# Mutations in a nanobody designed against a ThiS family protein

Target, a ThiS family protein from Clostridia: MNITVQLYPPLKFPDGAEYHQLEVKEGLSIGDLLKRLEAEGAFGDYSYQAVFAMVENDVAINDYILKAGQTVKILLRPAGG

Starting nanobody, numbered sequentially along the chain: QVQLVESGGGLVQAGGSLRLSCAASGSISDINIMGWYRQAPGKERELVAAILSSGIIDYADSVKGRFTISRDNAKNTVYLQMNSLKPEDTAVYYCNFVDLYIPGGRLKLDEYWGKGTPVTVSS

Folding the sequences together gives this model.
């Protein structure tokens, strides 16, 4: 299935792009996606624990199962201090 | 609703400088990202610089050392100082504002774009 991943500054894909359409297996969770993106270098020096994901303009928990055609927006967590 | 008003573009010779401004008006949260993107003819829009309300700054590699982004939180205004301009900096520059806010306890994201301000750098 295809999903779109959009990264917000300062996050970017290794090629410098801010968004890509990715083909992923059905049943992929947000947590799995974030770990994969970290492993591919999308978060630079930030860990996947420093980011959060939004789907359909709501925060998505790590156990959320993605659906075909969804856009995942990934942002650096607001600094809490 | 947020409205964005861009200014400061124009025609400049290579090696010159321009300063872009973008004022955001309306209801704005304390957690946001302000930035500048540009699009040259026949190319995709690209990030130039972004500044988060936390103070984190991100630049495109092509502009590092020449461009400086800053913000005035009292005026909700973002600035882009563009020095040592090159013909390849010729593009329409767009202000971008991403607002993160919590209506009723749920985090929401709104994204706004300016109309664009043309910058032409002649050789």
């Amino acid at each position: 299935m295809n999903i779109t991943v959009q990264l917000y500054p300062p996050l970017k894909f290794p090629d410098g792009a801010e968004y890509h359409q990715l083909e992923v297996k059905e049943g992929l969770s947000i947590g799995d996606l974030l770990k994969r993106l970290e492993a591919e270098g999308a978060f630079g020096d930030y860990s996947y624990q420093a980011v959060f994901a939004m789907v359909e303009n709501d925060v998505a928990i790590n156990d959320y199962i993605l659906k075909a055609g969804q856009t995942v927006k990934i942002l650096l967590r607001p600094a809490g201090g | 609703q947020v409205q964005l008003v861009e200014s400061g573009g124009g025609l400049v010779q290579a090696g010159g400088s321009l300063r872009l401004s973008c004022a955001a008006s309306g209801s704005i949260s304390d957690i946001n990202i302000m930035g500048w993107y540009r699009q040259a003819p026949g190319k995709e829009r690209e990030l130039v610089a972004a500044i988060l309300s936390s103070g984190i700054i991100d630049y495109a590699d092509s502009v590092k050392g020449r461009f400086t982004i800053s913000r005035d939180n009292a005026k909700n205004t973002v600035y882009l100082q563009m020095n040592s301009l090159k013909p390849e900096d010729t593009a329409v520059y767009y202000c971008n504002f991403v607002d993160l806010y919590i209506p009723g306890g749920r985090l929401k994201l709104d994204e706004y774009w300016g109309k664009g301000t043309p910058v032409t750098v002649s050789s």

All structures and outcomes below are computed predictions, plausible but untested by experiment.

## Trial 1: Ser50, Lys58, Trp106 and Ile107

Serine in place of Ala50, lysine in place of Asp58, tryptophan in place of Arg106 and isoleucine in place of Leu107 are predicted to impair binding severely. In the starting nanobody, CDR2 residues Ala50 and Asp58 meet target Pro9 and Lys12, respectively. In CDR3, Arg106 pairs with the target's own Asp58, and Leu107 rests against target Phe52 and Val59. The variant cannot be placed reliably. Removing two salt bridges may contribute, but no mutation is isolated. The starting design remains the baseline.

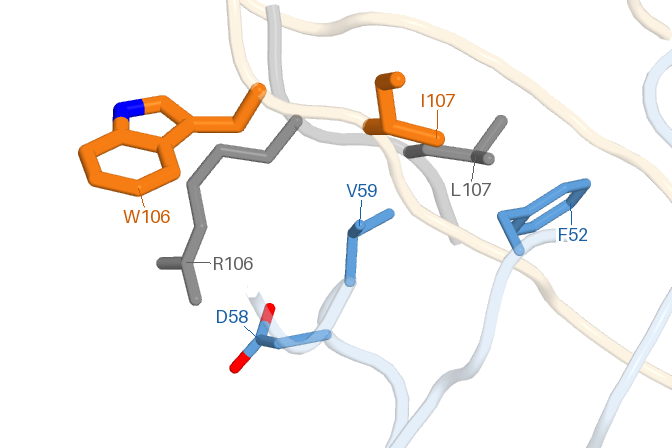
Isoleucine in place of Leu107 and tryptophan in place of Arg106, with old side chains gray, new ones orange, and target Phe52, Asp58 and Val59 blue. Only one of the repeated predictions is pictured each time, with dashes for its possible hydrogen bonds; the description keeps to bonds found in a majority of the models.

## Trial 2: Ile106 and Trp108

Isoleucine in place of Arg106 and tryptophan in place of Lys108 give a poorer predicted binder. Both original CDR3 residues form salt bridges with target Asp58, and Lys108 also lies against target Asn57 and hydrogen bonds to its backbone. Neither replacement keeps a stable contact, and binder Leu109 loses its backbone hydrogen bond to target Asn57. This polar, acidic patch appears to prefer positive side chains.

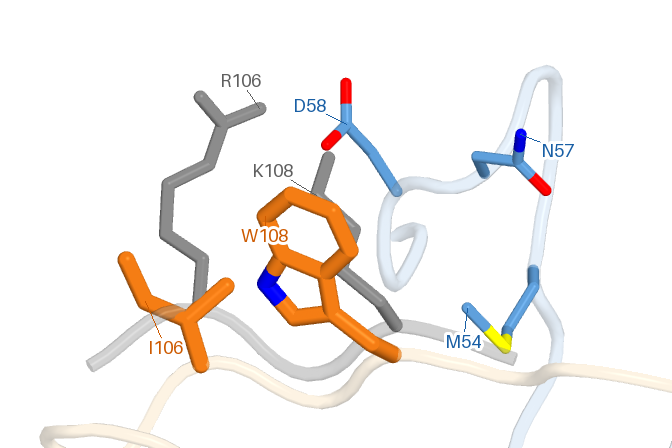
Tryptophan in place of Lys108 and isoleucine in place of Arg106, with target Asn57 and Asp58.

## Trial 3: Tyr52

Tyrosine in place of Leu52 brings a predicted loss. The CDR2 leucine sits against target Pro10. Tyrosine keeps that contact, reaches target Pro9 and hydrogen bonds to its backbone, but binder Ile56 and Leu109 lose their contacts with target Pro10 and Tyr8, respectively. The larger ring may gain its contacts at the expense of packing elsewhere.

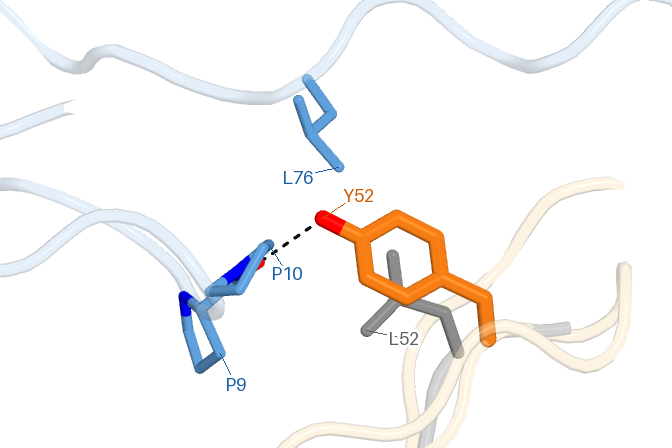
Tyrosine in place of Leu52, with target Pro9, Pro10 and Leu76.

## Trial 4: Thr54 and Ser58

Threonine in place of Ser54 and serine in place of Asp58, both in CDR2, are predicted to improve binding. Thr54 grazes target Ala79, whereas Ser54 has no lasting contact. Ser58 stays against target Pro10 but gives up the salt bridge to target Lys12. These contacts do not readily explain the gain. Both mutations enter the baseline.

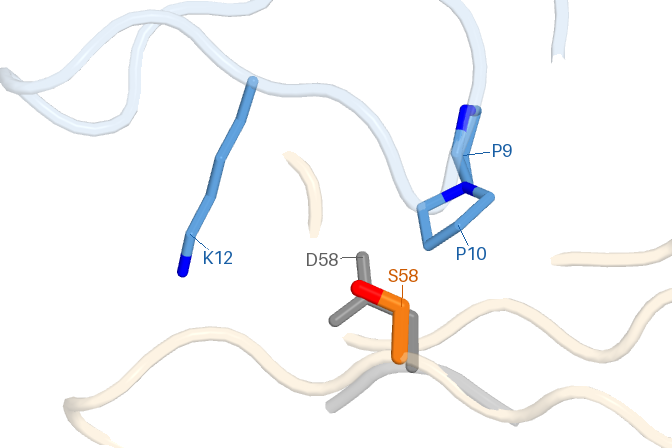
Serine in place of binder Asp58, with target Pro9, Pro10 and Lys12.

## Trial 5: Tyr32, Asp58, Thr102 and Asp103

Tyrosine in place of Asn32, aspartate in place of Ser58, threonine in place of Ile102 and aspartate in place of Pro103 yield a predicted gain. Binder Asp58 restores the salt bridge to target Lys12. Position 32 in CDR1 and positions 102 and 103 in CDR3 make no persistent contact before or after. Target Tyr8 gains binder Ile33 as a partner and loses binder Leu109. The credit cannot be divided, and all four mutations are carried forward.

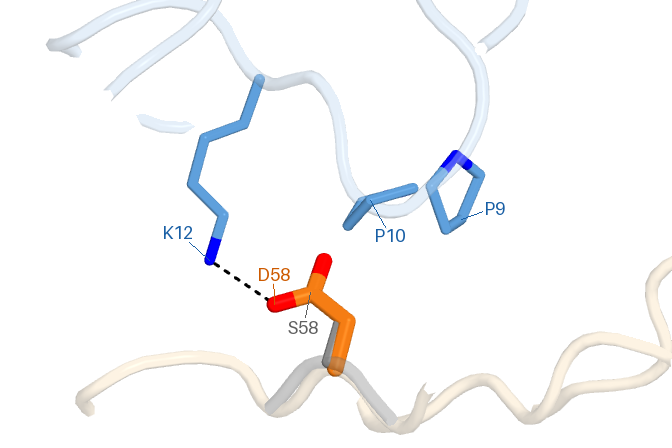
Aspartate in place of Ser58, with target Pro9, Pro10 and Lys12.

## Trial 6: Met100

Methionine in place of Leu100 is predicted to impair binding. The CDR3 leucine nestles against target Phe52 and Leu75, which methionine only brushes. A branched side chain seems to fit this hydrophobic patch better than a flexible, linear one.

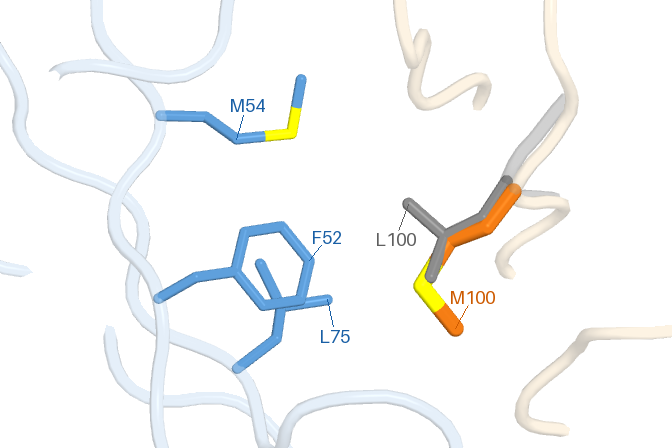
Methionine in place of Leu100, with target Phe52, Met54 and Leu75.

## Trial 7: Tyr106, Tyr107, Thr108 and Tyr109

Tyrosine in place of each of Arg106, Leu107 and Leu109, with threonine in place of Lys108, makes a far poorer predicted binder. In the baseline, this CDR3 stretch supplies two salt bridges to target Asp58, while its leucines cover target Phe52, Val59, Met54 and Leu75. The variant has no dependable binding orientation, perhaps because it both removes the charges and crowds the hydrophobic surface.

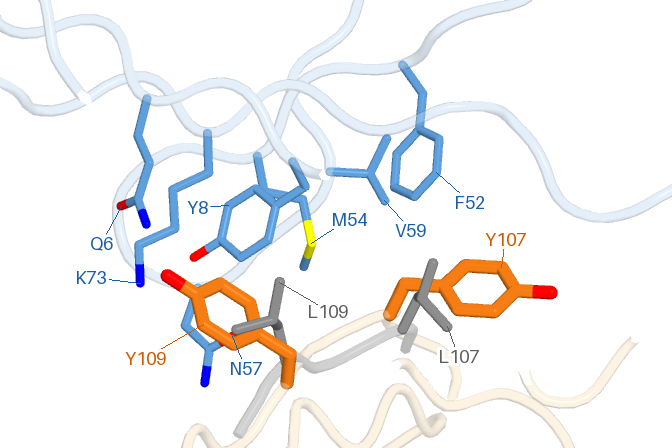
Tyrosines in place of Leu107 and Leu109, overlaid on the baseline pose, with target residues including Phe52, Met54, Asn57 and Val59.

## Trial 8: Thr108

Threonine in place of Lys108 on its own produces a predicted loss. Lysine's contacts with target Asn57 and Asp58 disappear, as does the backbone hydrogen bond from binder Leu109 to target Asn57. The same contacts vanish in the variant carrying tryptophan here, suggesting that lysine's reach and charge help hold the adjoining backbone against the target.

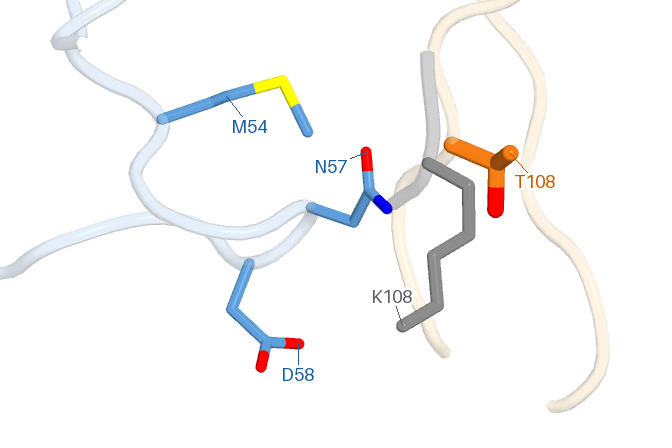
Threonine in place of Lys108, with target Met54, Asn57 and Asp58.

## Trial 9: Tyr52

Tyrosine in place of Leu52, now on the updated baseline, is again predicted to impair binding. Beyond leucine's contact with target Pro10, it touches target Pro9 and Leu76 and hydrogen bonds to the Pro9 backbone. Binder Tyr32 also gains a hydrogen bond to the backbone of target Arg77. However, binder Ile56 again leaves target Pro10, and binder Asp58 separates from target Lys12. Disturbing these CDR2 neighbours apparently outweighs the additions.

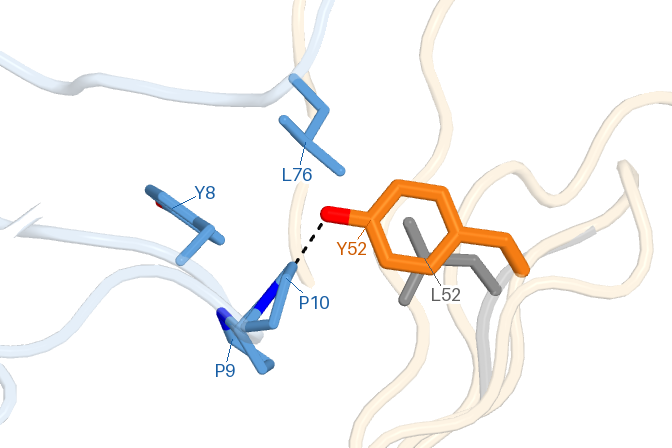
Tyrosine in place of Leu52, with target Tyr8, Pro9, Pro10 and Leu76.

## Trial 10: Tyr111

Tyrosine in place of Glu111 causes a large predicted loss. This CDR3 glutamate lies against target Tyr8 and hydrogen bonds to it, and its replacement alone leaves no credible model of the complex. A carboxylate is a good acceptor for a tyrosine hydroxyl, and a bulky neutral ring probably cannot reproduce that arrangement.

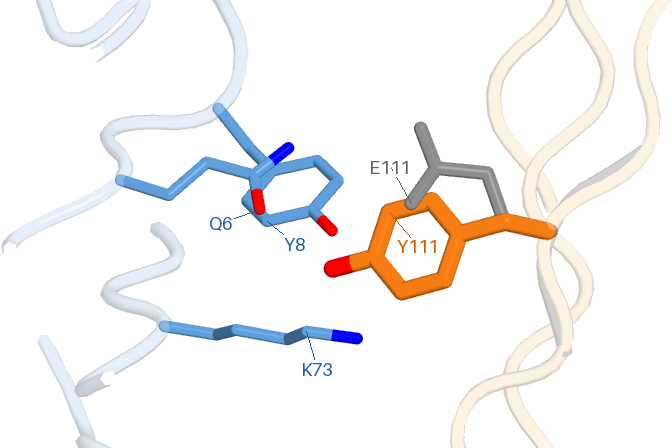
Tyrosine in place of Glu111, overlaid on the baseline pose, with target Gln6, Tyr8 and Lys73.

## Trial 11: Ser54

Serine in place of Thr54 leaves predicted binding essentially unchanged. The faint CDR2 contact with target Ala79 disappears, so threonine's extra methyl group seems to matter little in this background. The baseline keeps Thr54.

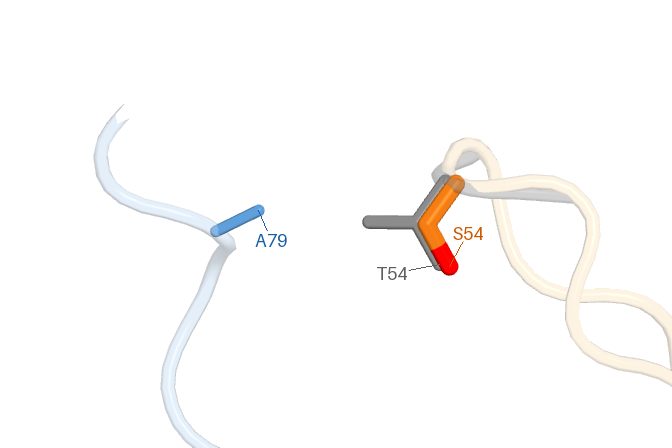
Serine in place of Thr54, with target Ala79.

## Trial 12: Arg98

With arginine in place of Val98, the nanobody is a poorer predicted binder. Either CDR3 residue contacts target Tyr8, but the surroundings shift. Binder Leu109 gains packing against that ring as binder Glu111 loses it, and target Glu18 trades a salt bridge with framework Arg45 for a hydrogen bond with framework Tyr37. Compact, nonpolar valine may be easier to accommodate here.

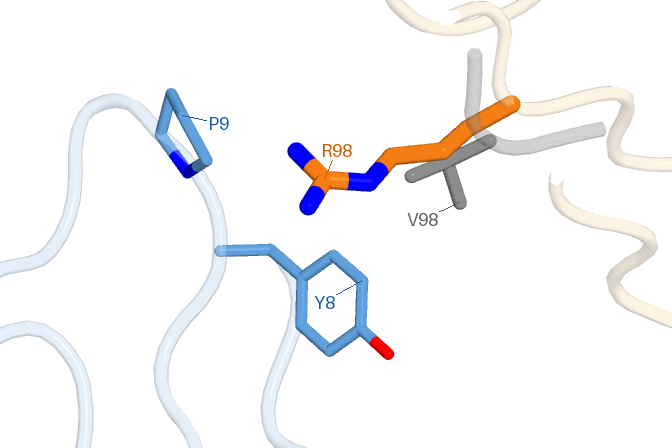
Arginine in place of Val98, with target Tyr8 and Pro9.

## Trial 13: Tyr33 and Phe100

Tyrosine in place of Ile33 and phenylalanine in place of Leu100 lead to a predicted loss. In CDR1, position 33 keeps target Pro9 but loses target Tyr8. In CDR3, position 100 keeps target Phe52 but loses target Leu75, and binder Leu107 comes away from Phe52. The aromatic rings may fit less well than the aliphatic originals, though their effects are not separated.

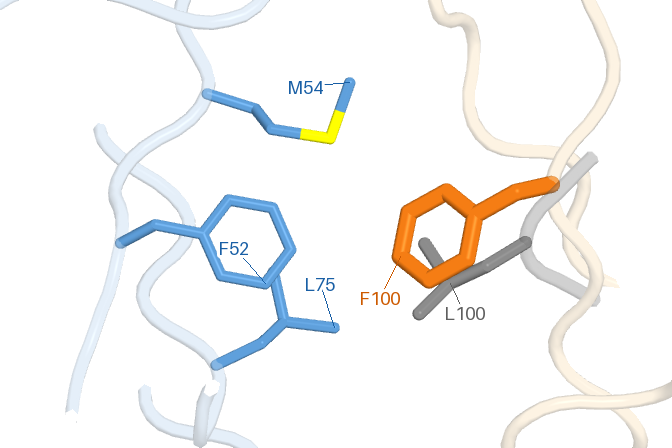
Phenylalanine in place of Leu100, with target Phe52, Met54 and Leu75.

## Trial 14: Arg110

Arginine in place of Asp110 makes a better predicted binder. The CDR3 aspartate only skims target Asn57, and arginine has no consistent partner, so direct contacts do not explain the result. The charge reversal might suit the region around target Asp58. Arg110 joins the baseline.

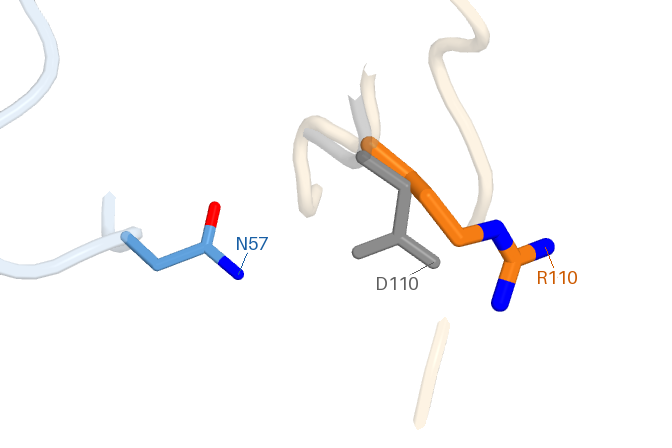
Arginine in place of Asp110, with target Asn57.

## Trial 15: Asn30, Met33, Pro34 and Ser54

Asparagine in place of Asp30, methionine in place of Ile33, proline in place of Met34 and serine in place of Thr54 are predicted to impair binding greatly. CDR1 positions 30 and 34 have no stable target contact either way, while Met33 keeps target Tyr8 and adds target Pro9. In CDR2, position 54 loosens from target Ala79, Ile56 loses target Pro10, and Asp58 gains target Pro9. These modest shifts hardly account for the loss; proline may distort the backbone at the end of CDR1.

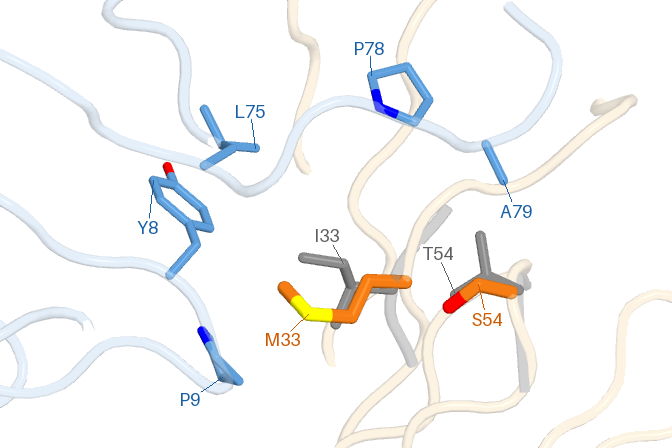
Methionine in place of Ile33 and serine in place of Thr54, with target Tyr8, Pro9 and Ala79.

## Trial 16: Lys32, Leu33, Phe52 and Asn59

Lysine in place of Tyr32, leucine in place of Ile33, phenylalanine in place of Leu52 and asparagine in place of Tyr59 give a large predicted loss. In the current baseline, binder Tyr32 lies against target Leu75 and Pro78 and hydrogen bonds to the backbone of target Leu76 and Arg77. Binder Ile33 and Leu52 contact target Tyr8 and Pro10, respectively, and binder Tyr59 grazes target Lys12. No reliable pose emerges. Losing the ring at 32 and adding one at 52 are both plausible causes.

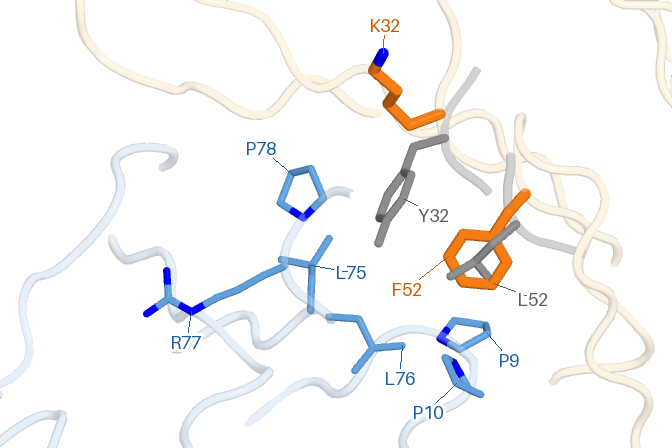
Lysine in place of Tyr32 and phenylalanine in place of Leu52, with target Pro9, Pro10 and Leu75 through Pro78.

## Trial 17: Gln32

Glutamine in place of Tyr32 is predicted to impair binding. Tyrosine's packing and hydrogen bonds give way to glancing contacts with target Leu76 and Pro78, although binder Leu109 regains target Tyr8. Glutamine can form hydrogen bonds too, so tyrosine's advantage probably lies in a rigid ring that both packs and positions its hydroxyl.

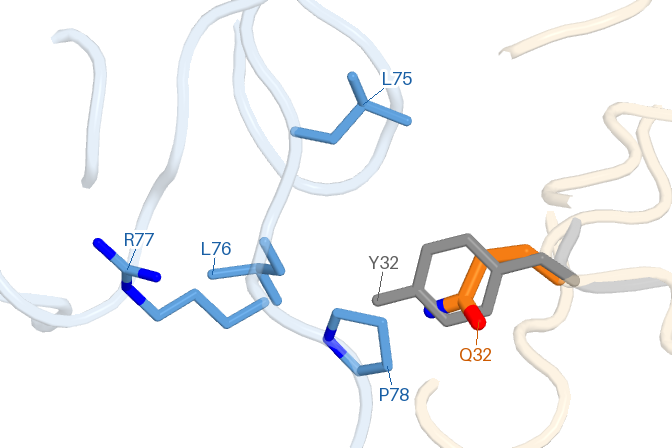
Glutamine in place of Tyr32, with target Leu75, Leu76, Arg77 and Pro78.

## The resulting design

The best design is the baseline set in trial 14: QVQLVESGGGLVQAGGSLRLSCAASGSISDIYIMGWYRQAPGKERELVAAILSTGIIDYADSVKGRFTISRDNAKNTVYLQMNSLKPEDTAVYYCNFVDLYTDGGRLKLREYWGKGTPVTVSS

It carries tyrosine in place of Asn32, threonine in place of Ser54, threonine in place of Ile102, aspartate in place of Pro103 and arginine in place of Asp110. It is a far better predicted binder than the starting nanobody, and its interface is modelled with confidence.

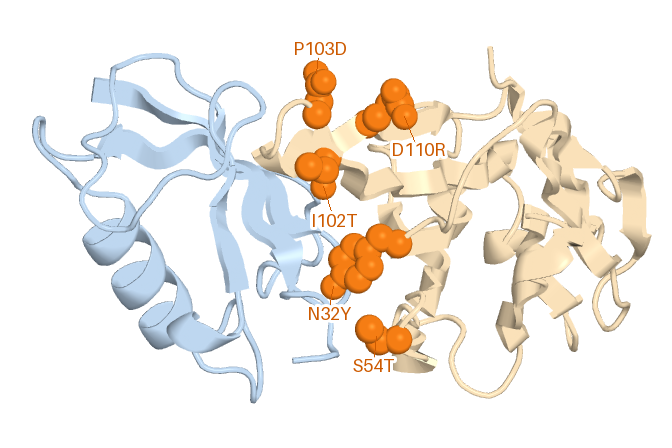
The final complex, with the target pale blue, the binder pale orange and side chains that differ from the start as orange spheres.

## What the predictions favor

In CDR3, the predictions favor positive charge facing target Asn57 and Asp58, most clearly at Lys108, alongside Arg106. Arg110 helps without a steady contact. Leucines at binder positions 100, 107 and 109 cover the hydrophobic surface formed by target Phe52, Met54, Val59 and Leu75. Target Tyr8 is best served by a hydrogen bond acceptor, binder Glu111, together with aliphatic binder Ile33 and Val98.

Around target Pro9 and Pro10, the favored binder side chains are also aliphatic: Leu47, Ala50, Leu52 and Ile56. Binder Tyr32 offers a ring and a hydroxyl to the target stretch from Leu75 to Pro78. Binder Arg45 and Asp58 form salt bridges with target Glu18 and Lys12, although one improved design lacks the latter pair. Binder position 54 accepts serine or threonine.

The predictions disfavor removing the CDR3 positive charges, placing tyrosine at 52 or 111, and introducing arginine at 98, methionine at 100 or glutamine at 32. Aromatic rings at 33, 100, 107 and 109 and proline at 34 are suspect, but are tested only alongside other mutations. At this site, a larger side chain tends to lower predicted binding when it displaces contacts that its neighbours already make.